A phenylalanine in a loop, just ahead of a β-strand, marked one end of the site on the target, a Roseburia protein annotated as a PTS HPr component phosphorylation site. The binder was a 126-residue nanobody, numbered here sequentially rather than by an antibody scheme.

Target sequence: MNNRWKIVEYYIYTRTKQEDFVLKQVEVLIDAPEKAKKLCHILSGHKGAFDLAKGRYIVDGKSIIGVCTMDLSKPLTLTIHEEDDTVMEEIREFVVKGR

Starting nanobody: EVQLVESGGGLVQPGGSLRLSCAASGFTFNPKIAIHWVRRAPGKGEELVARIYPVVGLTYYADSVKGRFTISADISKNTAYLQMNSLRVEDTAVYYCARSEIPGGPGFSGDVSLHWGQGTLVTVSS

Co-folded model of the target and the binder:
């Protein structure tokens, strides 16, 4: 079996499973300096992308300087570009209930 | 209808360059829209290669491609690009362009659906 066959099978497989790659999104509250620092530290230990957003403002969740430019008194939307769910357990203390 | 059409894939030798394009239709870029380049290599899972928020300008690169790949967008052409330089055999994959939008409502938790293109094959082989 040659690499061409494997590439074709891979292409067909990924077309039929293109929804497998899924972003996760949660709301977090980091309304104290120590919470913001801890969140950034946790996220920086992961290789994926993490975006913190409120309205039109979006910053790199690994950047403490960027995070501190946000209004931290309100919940922020964290978008997680990592398939490993261990980050969800590590950030659980910051996640707000629904809404 | 949202559509994404990738182009620019092909066969290239190690050390070569390719430029992928992702032509978008059915929406316009706004600050909440991200365009992703995701690749799947034979026998491997999905890897997020790069992401851009075209309006905001925030970018991300996987460690495996930093310094070699550049993501960009031309808002007036509704198109995103991936410039791939110094290509290696391990960059061989089907490359997909995908679109996401940050949900508009507060309190959303869960999986964010992506809109995918059909993919373009990049083969790096001597």
């Amino acid at each position: 079996m040659n690499n061409r066959w494997k590439i074709v099978e891979y292409y067909i497989y990924t077309r039929t499973k293109q929804e497998d790659f899924v972003l996760k999104q949660v709301e977090v509250l980091i309304d104290a300096p120590e919470k913001a620092k801890k969140l950034c530290h946790i996220l920086s230990g992961h290789k994926g992308a993490f975006d913190l957003a409120k309205g039109r403002y979006i910053v790199d969740g690994k950047s403490i300087i960027g995070v501190c430019t946000m209004d931290l008194s309100k919940p922020l939307t964290l978008t997680i570009h990592e398939e490993d769910d261990t980050v969800m357990e590590e950030i659980r203390e910051f996640v707000v209930k629904g809404r | 209808e949202v559509q994404l059409v990738e182009s620019g894939g092909g066969l290239v030798q190690p050390g070569g360059s390719l430029r992928l394009s992702c032509a978008a239709s059915g929406f316009t870029f706004n600050p909440k829209i991200a365009i992703h380049w995701v690749r799947r290599a034979p026998g491997k899972g999905e890897e997020l290669v790069a992401r851009i928020y075209p309006v905001v300008g925030l970018t991300y690169y996987a460690d495996s491609v930093k310094g070699r790949f550049t993501i960009s967008a031309d808002i007036s052409k509704n198109t995103a690009y991936l410039q791939m330089n110094s290509l290696r055999v391990e960059d061989t994959a089907v490359y997909y362009c995908a679109r996401s939008e940050i949900p508009g409502g507060p309190g959303f938790s869960g999986d964010v659906s992506l809109h995918w293109g059909q993919g373009t094959l990049v083969t790096v082989s001597s």

All structures were predicted, and every binding outcome was computed from them rather than measured.

In the starting model, the binder's framework residues V38, E46 and W116 gathered around that phenylalanine, target F21. CDR3 ran alongside the target strand, its backbone hydrogen-bonded to target L23, Q25 and E27, while CDR2 covered a patch around target D51 and I58.

Step 1 made three CDR3 replacements, I102Y, G107L and V112Y, and the mutant was predicted to bind less avidly than the starting design. Binder I102 had rested on target I58, the backbone of G107 had bonded to target E27, and V112 had paired backbone to backbone with target L23. The variant could not be placed reliably. Three larger side chains may have crowded the interface, but none could be singled out.

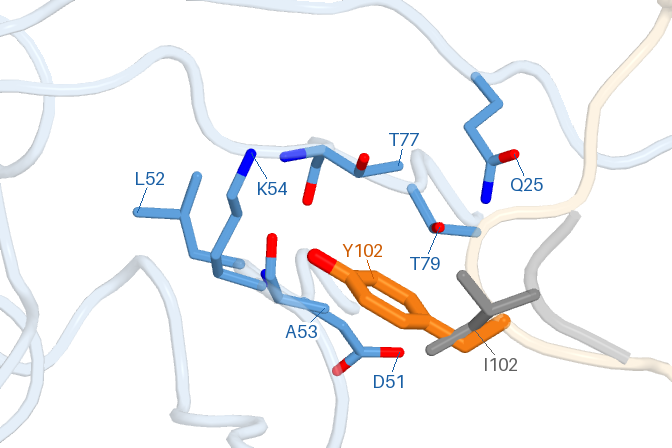
I102Y overlaid on the earlier pose near target A53, T77 and T79, with the old side chain gray, the new one orange and target residues blue. Dashes in these pictures mark polar contacts in a single prediction; some don't hold up in repeat predictions, and the text doesn't count them.

Step 2 introduced P31Y in CDR1, and binding was expected to be poorer. The proline had lain against target R56, and no dependable pose emerged with tyrosine. The loop may have needed proline's compact shape or its restraint on the backbone.

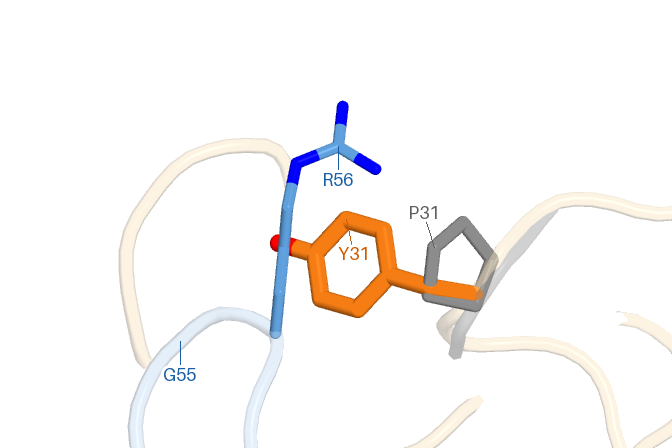
P31Y overlaid on the earlier pose, beside target G55 and R56.

Step 3 combined R51Y in CDR2 with G110Y in CDR3, making the binder a looser predicted partner. Binder R51 had formed a salt bridge with target D51, and G110 had shared a backbone hydrogen bond with target Q25. The new binding arrangement was uncertain. Losing the positive charge or putting a ring where glycine approached the strand could each have been responsible.

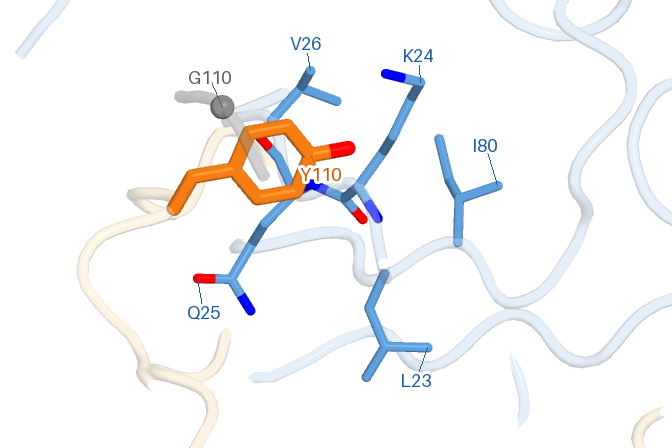
G110Y overlaid on the earlier pose, along target L23 to V26.

Step 4 tried S109I in CDR3, which appeared in the model to leave the binder better at binding. Serine had only grazed target Q25, V26 and E27, whereas isoleucine settled against V26. A branched hydrocarbon meeting a valine probably buried more nonpolar surface than the small hydroxyl group could. S109I was carried forward.

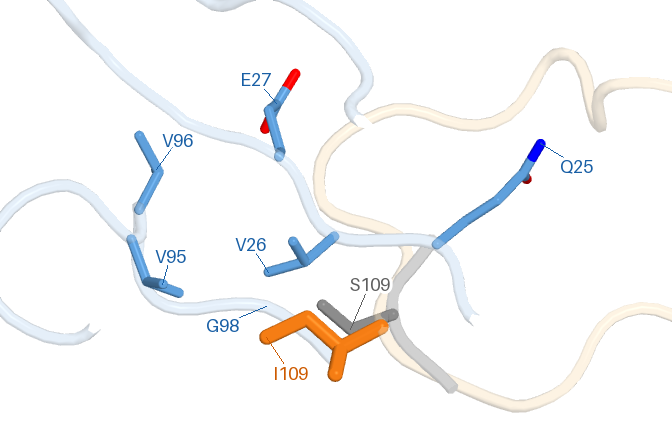
S109I with target Q25, V26, E27 and V95.

Step 5 made V112M in CDR3, a mutant expected to bind far less avidly than the best design so far. Besides its backbone bond to target L23, the valine had fitted against both L23 and Q25. Methionine yielded no trustworthy pose. Valine is short, β-branched and inclined to an extended backbone, so it may have supported the strand pairing better than a long, flexible side chain.

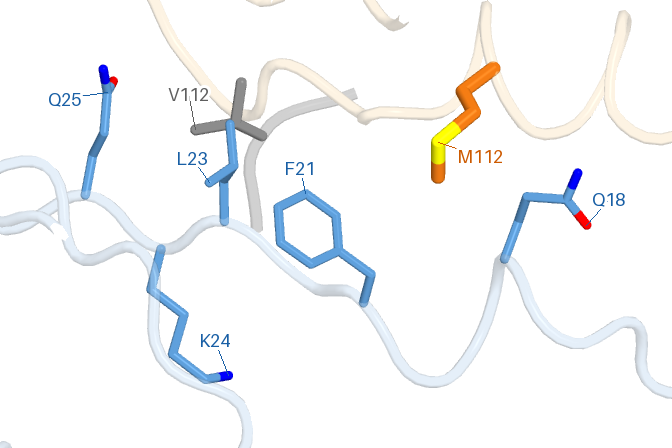
V112M overlaid on the earlier pose, near target L23, K24 and Q25.

Step 6 brought together R51N in CDR2 and I102Q and P103L in CDR3, and predicted binding was much poorer. The original residues had supplied the salt bridge to target D51 and contacts with target I58 and Q25, respectively. The model could not settle on a placement for the variant. The lost charge and the added polarity at binder position 102 were plausible causes, though neither was tested alone.

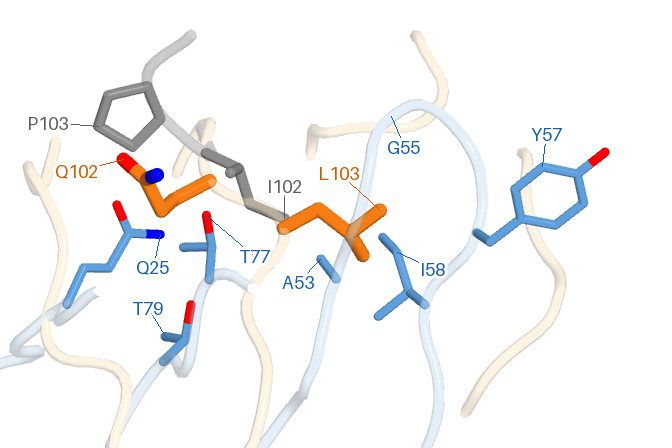
I102Q and P103L overlaid on the earlier pose, near target Q25, I58 and T77.

Step 7 engineered P103I, P106E and D111P into CDR3, and the target was predicted to find this binder a tighter partner. Where P103 had simply leaned on target Q25, I103 made a backbone hydrogen bond to it, perhaps because replacing proline freed an amide hydrogen. Binder position 106 only brushed target E27 before and after. P111 gave up the aspartate's salt bridge to target K24 and most of its contact with target V22, while neighboring V112 gained contact with that lysine. The salt bridge thus seemed dispensable in this combination, and all three replacements were kept.

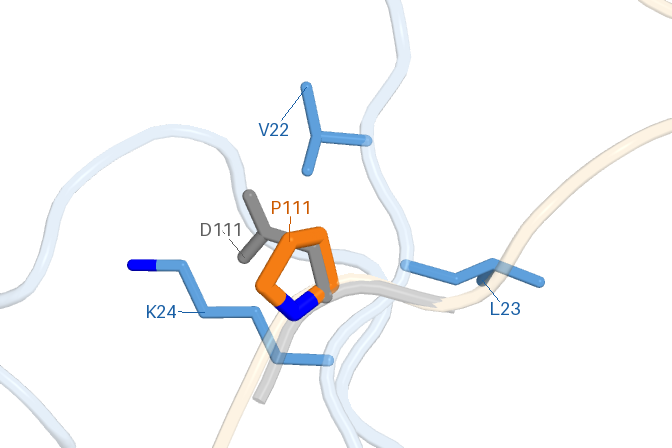
D111P beside target V22, L23 and K24.

Step 8 tested Y53I in CDR2, which left the modelled binder far worse at binding. The tyrosine had hydrogen-bonded to target D51 while lying against both D51 and I58. Isoleucine offered neither the hydroxyl nor the broad ring, which may explain why no reliable pose was found.

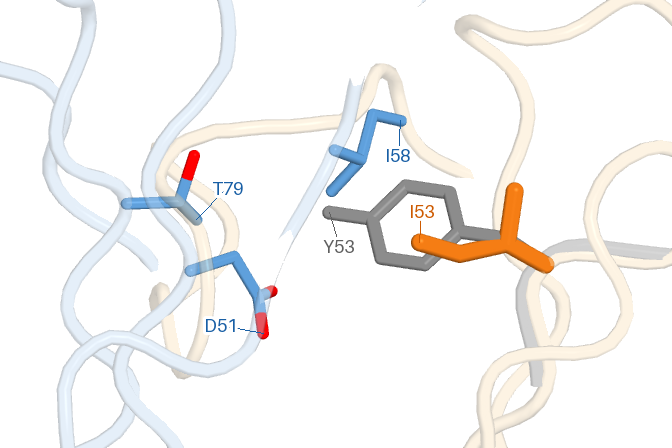
Y53I overlaid on the earlier pose, with target D51, I58 and T79.

Step 9 paired F108Y with S113P in CDR3, and the mutant was predicted to bind more avidly than the best design so far. Either aromatic ring at binder position 108 rested on target Q25, and neither residue at 113 touched the target consistently. The contacts therefore did not explain the gain, although proline might have stiffened the loop in a useful shape. Both replacements were carried forward.

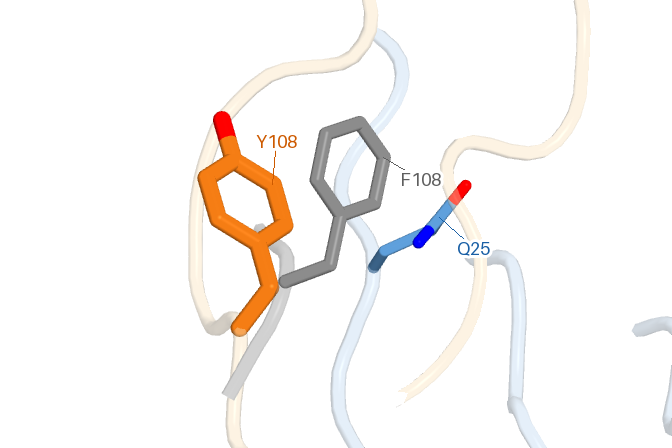
F108Y next to target Q25.

Step 10 made P111V and V112F in CDR3, and binding was expected to be much poorer. Proline had only skimmed target L23 and K24, while the new valine reached target Y11 and V22. F112 still lay against target L23 and Q25 but lacked the backbone bond to L23 and the contact with K24. The pose shifted, and binder Y108 came away from target Q25. Together with step 5, this suggested that extra bulk at position 112 disturbed the strand pairing.

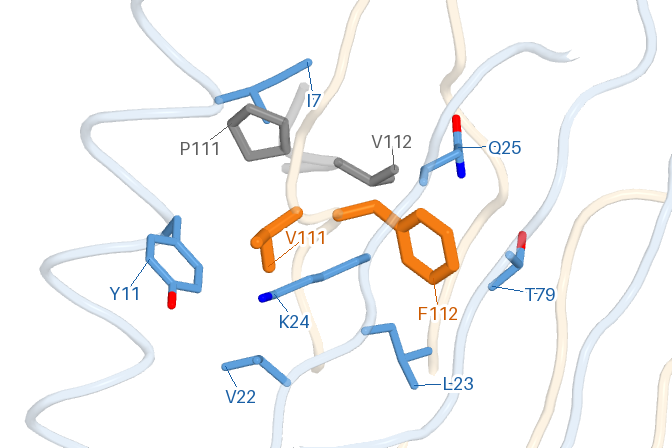
V112F and P111V with target Y11 and V22 to Q25.

Step 11 put L114Y into CDR3, giving a far looser predicted partner. Like the leucine, tyrosine contacted target F21 and L23. Elsewhere, binder H36 lost its contact with target L23 and binder E46 moved away from the like charge of target D20, while binder Y96 and P111 picked up target Q18 and V22, respectively. The larger, more polar ring may have upset the fit around this hydrophobic patch.

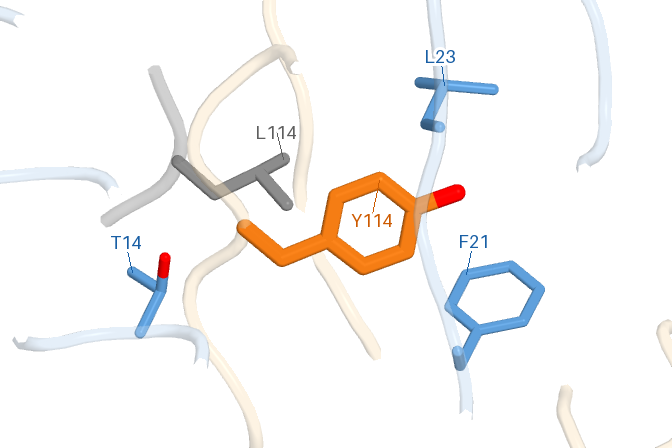
L114Y with target T14, F21 and L23.

Step 12 restored the original CDR3 proline through I103P, and in the model the binder appeared far worse at binding. The backbone hydrogen bond to target Q25 gave way to simple contact, and binder V56 lost touch with target I58. This reversal isolated one replacement from step 7 and supported the value of I103, probably because its backbone could donate a hydrogen bond and proline's could not.

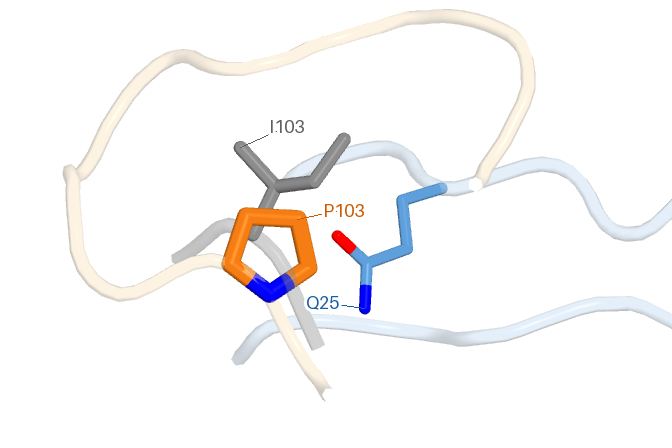
I103P next to target Q25.

Step 13 made L114P in CDR3, a mutant expected to bind far less avidly than the best design so far. Leucine had spanned target F21 and L23, but proline scarcely reached F21. With both a larger and a shorter side chain faring badly, leucine's size and nonpolar character seemed well matched to this spot.

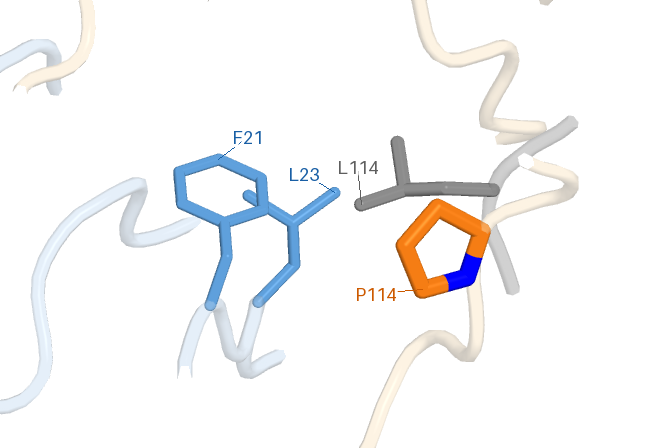
L114P with target F21 and L23.

Step 14 combined I103P with P111I in CDR3, and computed binding was poorer. Binder position 103 again lost its hydrogen bond to target Q25. I111 rested on target V22, whereas proline had made only glancing contact with target L23 and K24. The drop was milder than with I103P alone, so the new hydrophobic contact may have offered partial compensation.

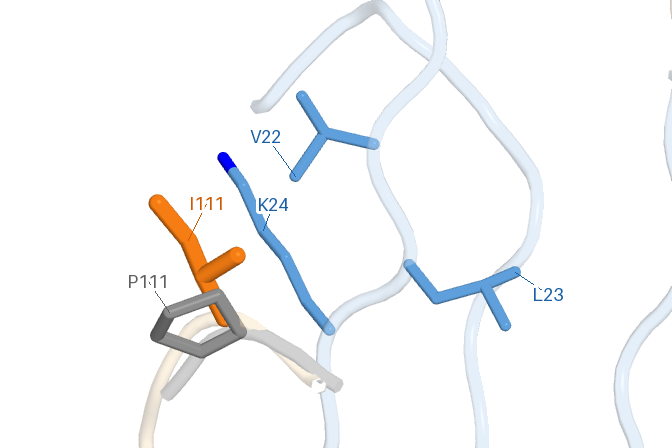
P111I beside target V22, L23 and K24.

Step 15 introduced V56W in CDR2, and the target was predicted to find the binder a looser partner. Valine had touched target I58. Tryptophan kept that contact, added one with target Y57 and hydrogen-bonded to the backbone of I58. These additions did not account for the decline, though fitting so large a ring may have carried a cost.

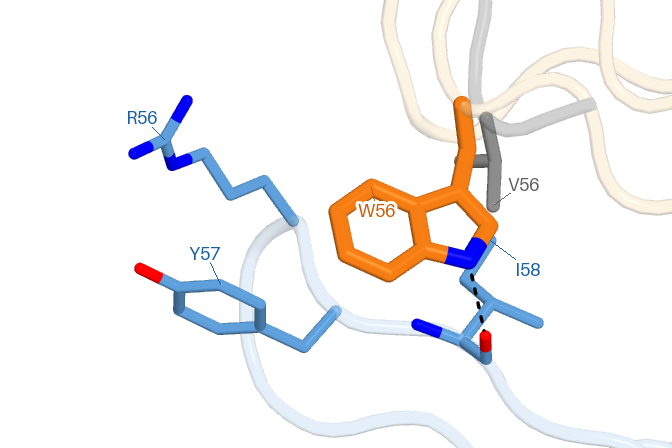
V56W with target R56, Y57 and I58.

Step 16 joined Y53F in CDR2 to G110N in CDR3, leaving the modelled binder much worse at binding. Phenylalanine lacked the hydroxyl that had bonded to target D51, and asparagine added a side chain where glycine had paired with the backbone of target Q25. No convincing pose remained, and either replacement could have been the cause.

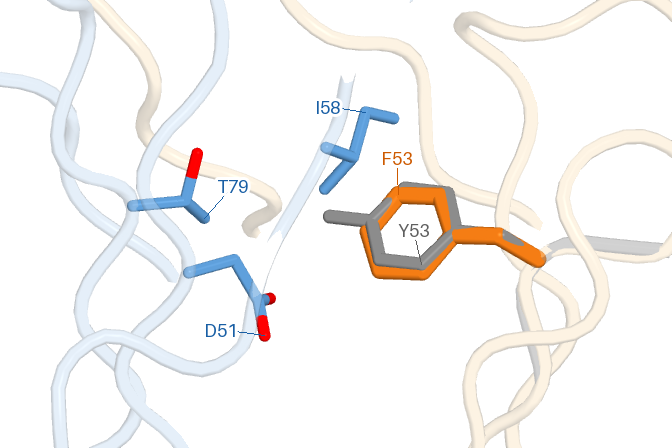
Y53F overlaid on the earlier pose, with target D51, I58 and T79.

Step 17 made one replacement in each CDR, P31D, Y53I and I109T, and the mutant was predicted to bind less avidly than the best design so far. D31 only brushed target R56, on which proline had rested, and formed no salt bridge despite its opposite charge. I53 kept contact with target I58 but lost D51, while T109 still met target V26. Binder V56 also lost target I58, and binder E46 gained target Q18. The missing bond to D51 was a likely contributor, but the contacts did not show why Y53I cost less in this company than in step 8.

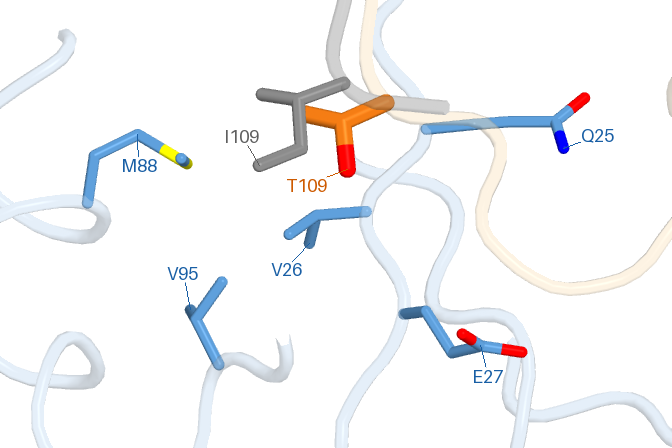
I109T with target Q25, V26, E27 and V95.

Step 18 tried I102F in CDR3, and binding was expected to be poorer. Isoleucine had bridged target I58 and T77, and phenylalanine kept I58 but exchanged T77 for A53. In the binder's framework, R40 and E46 gained hydrogen bonds to the backbones of target K17 and Q18, respectively, and E46 drew away from target D20. Those apparent gains were not enough, suggesting that the ring fitted less well than the branched side chain.

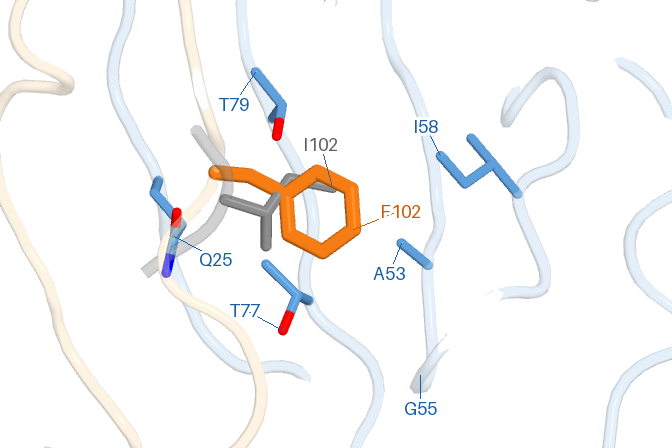
I102F with target A53, I58, T77 and T79.

Step 19 made V56I in CDR2, which left the binder an essentially unchanged partner in the prediction. Both side chains lay against target I58, and a new backbone hydrogen bond between binder E46 and target D20 brought no evident benefit. The position seemed to tolerate one more carbon, but the replacement was not kept.

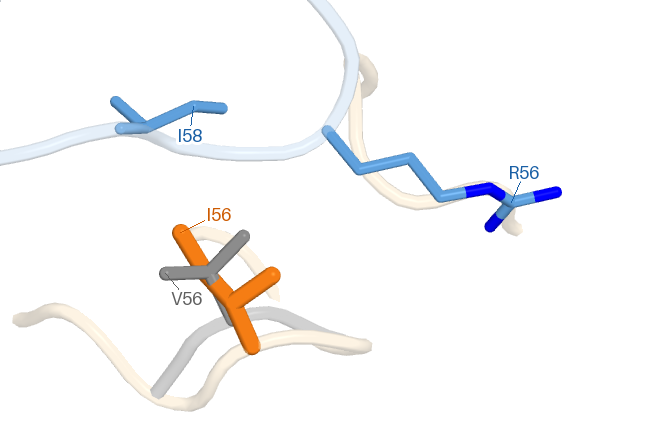
V56I beside target R56 and I58.

The best design overall came from step 9. It carried P103I, P106E, F108Y, S109I, D111P and S113P, all in CDR3, and was predicted to bind far better than the starting nanobody, with moderate confidence in its modelled interface.

Final nanobody: EVQLVESGGGLVQPGGSLRLSCAASGFTFNPKIAIHWVRRAPGKGEELVARIYPVVGLTYYADSVKGRFTISADISKNTAYLQMNSLRVEDTAVYYCARSEIIGGEGYIGPVPLHWGQGTLVTVSS

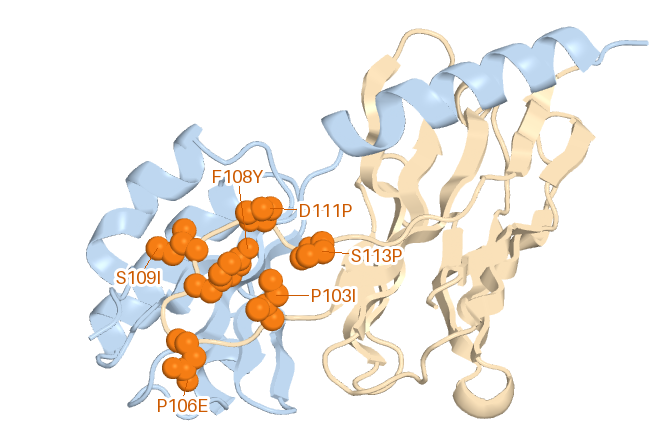
The whole final complex, with the target pale blue, the binder pale orange and side chains that differ from the start as orange spheres.

The predictions favored a binder whose CDR3 lay along the target strand, with backbone hydrogen bonds from V112 to target L23, from I103 and G110 to target Q25, and from G107 to target E27. They preferred isoleucine to proline at binder position 103, isoleucine to serine at 109 opposite target V26, and a compact valine at 112. The glycines at 107 and 110 looked worth keeping, though they were replaced only in combinations. Likewise, binder E106, Y108, P111 and P113 arrived in favorable groups and earned no individual credit.

On either side of that strand pairing, the models favored aliphatic side chains of moderate size: binder L114 against target F21 and L23, I102 against target I58 and T77, and valine or isoleucine at 56 against target I58. Target D51 was best served by the charge of binder R51 and the hydroxyl-bearing ring of Y53, and target R56 by binder P31. The predictions argued against removing those partners of D51, enlarging binder position 112, placing proline at 103 or 114, or putting aromatic bulk at 31, 56, 102 or 114, even where the larger side chain made new contacts.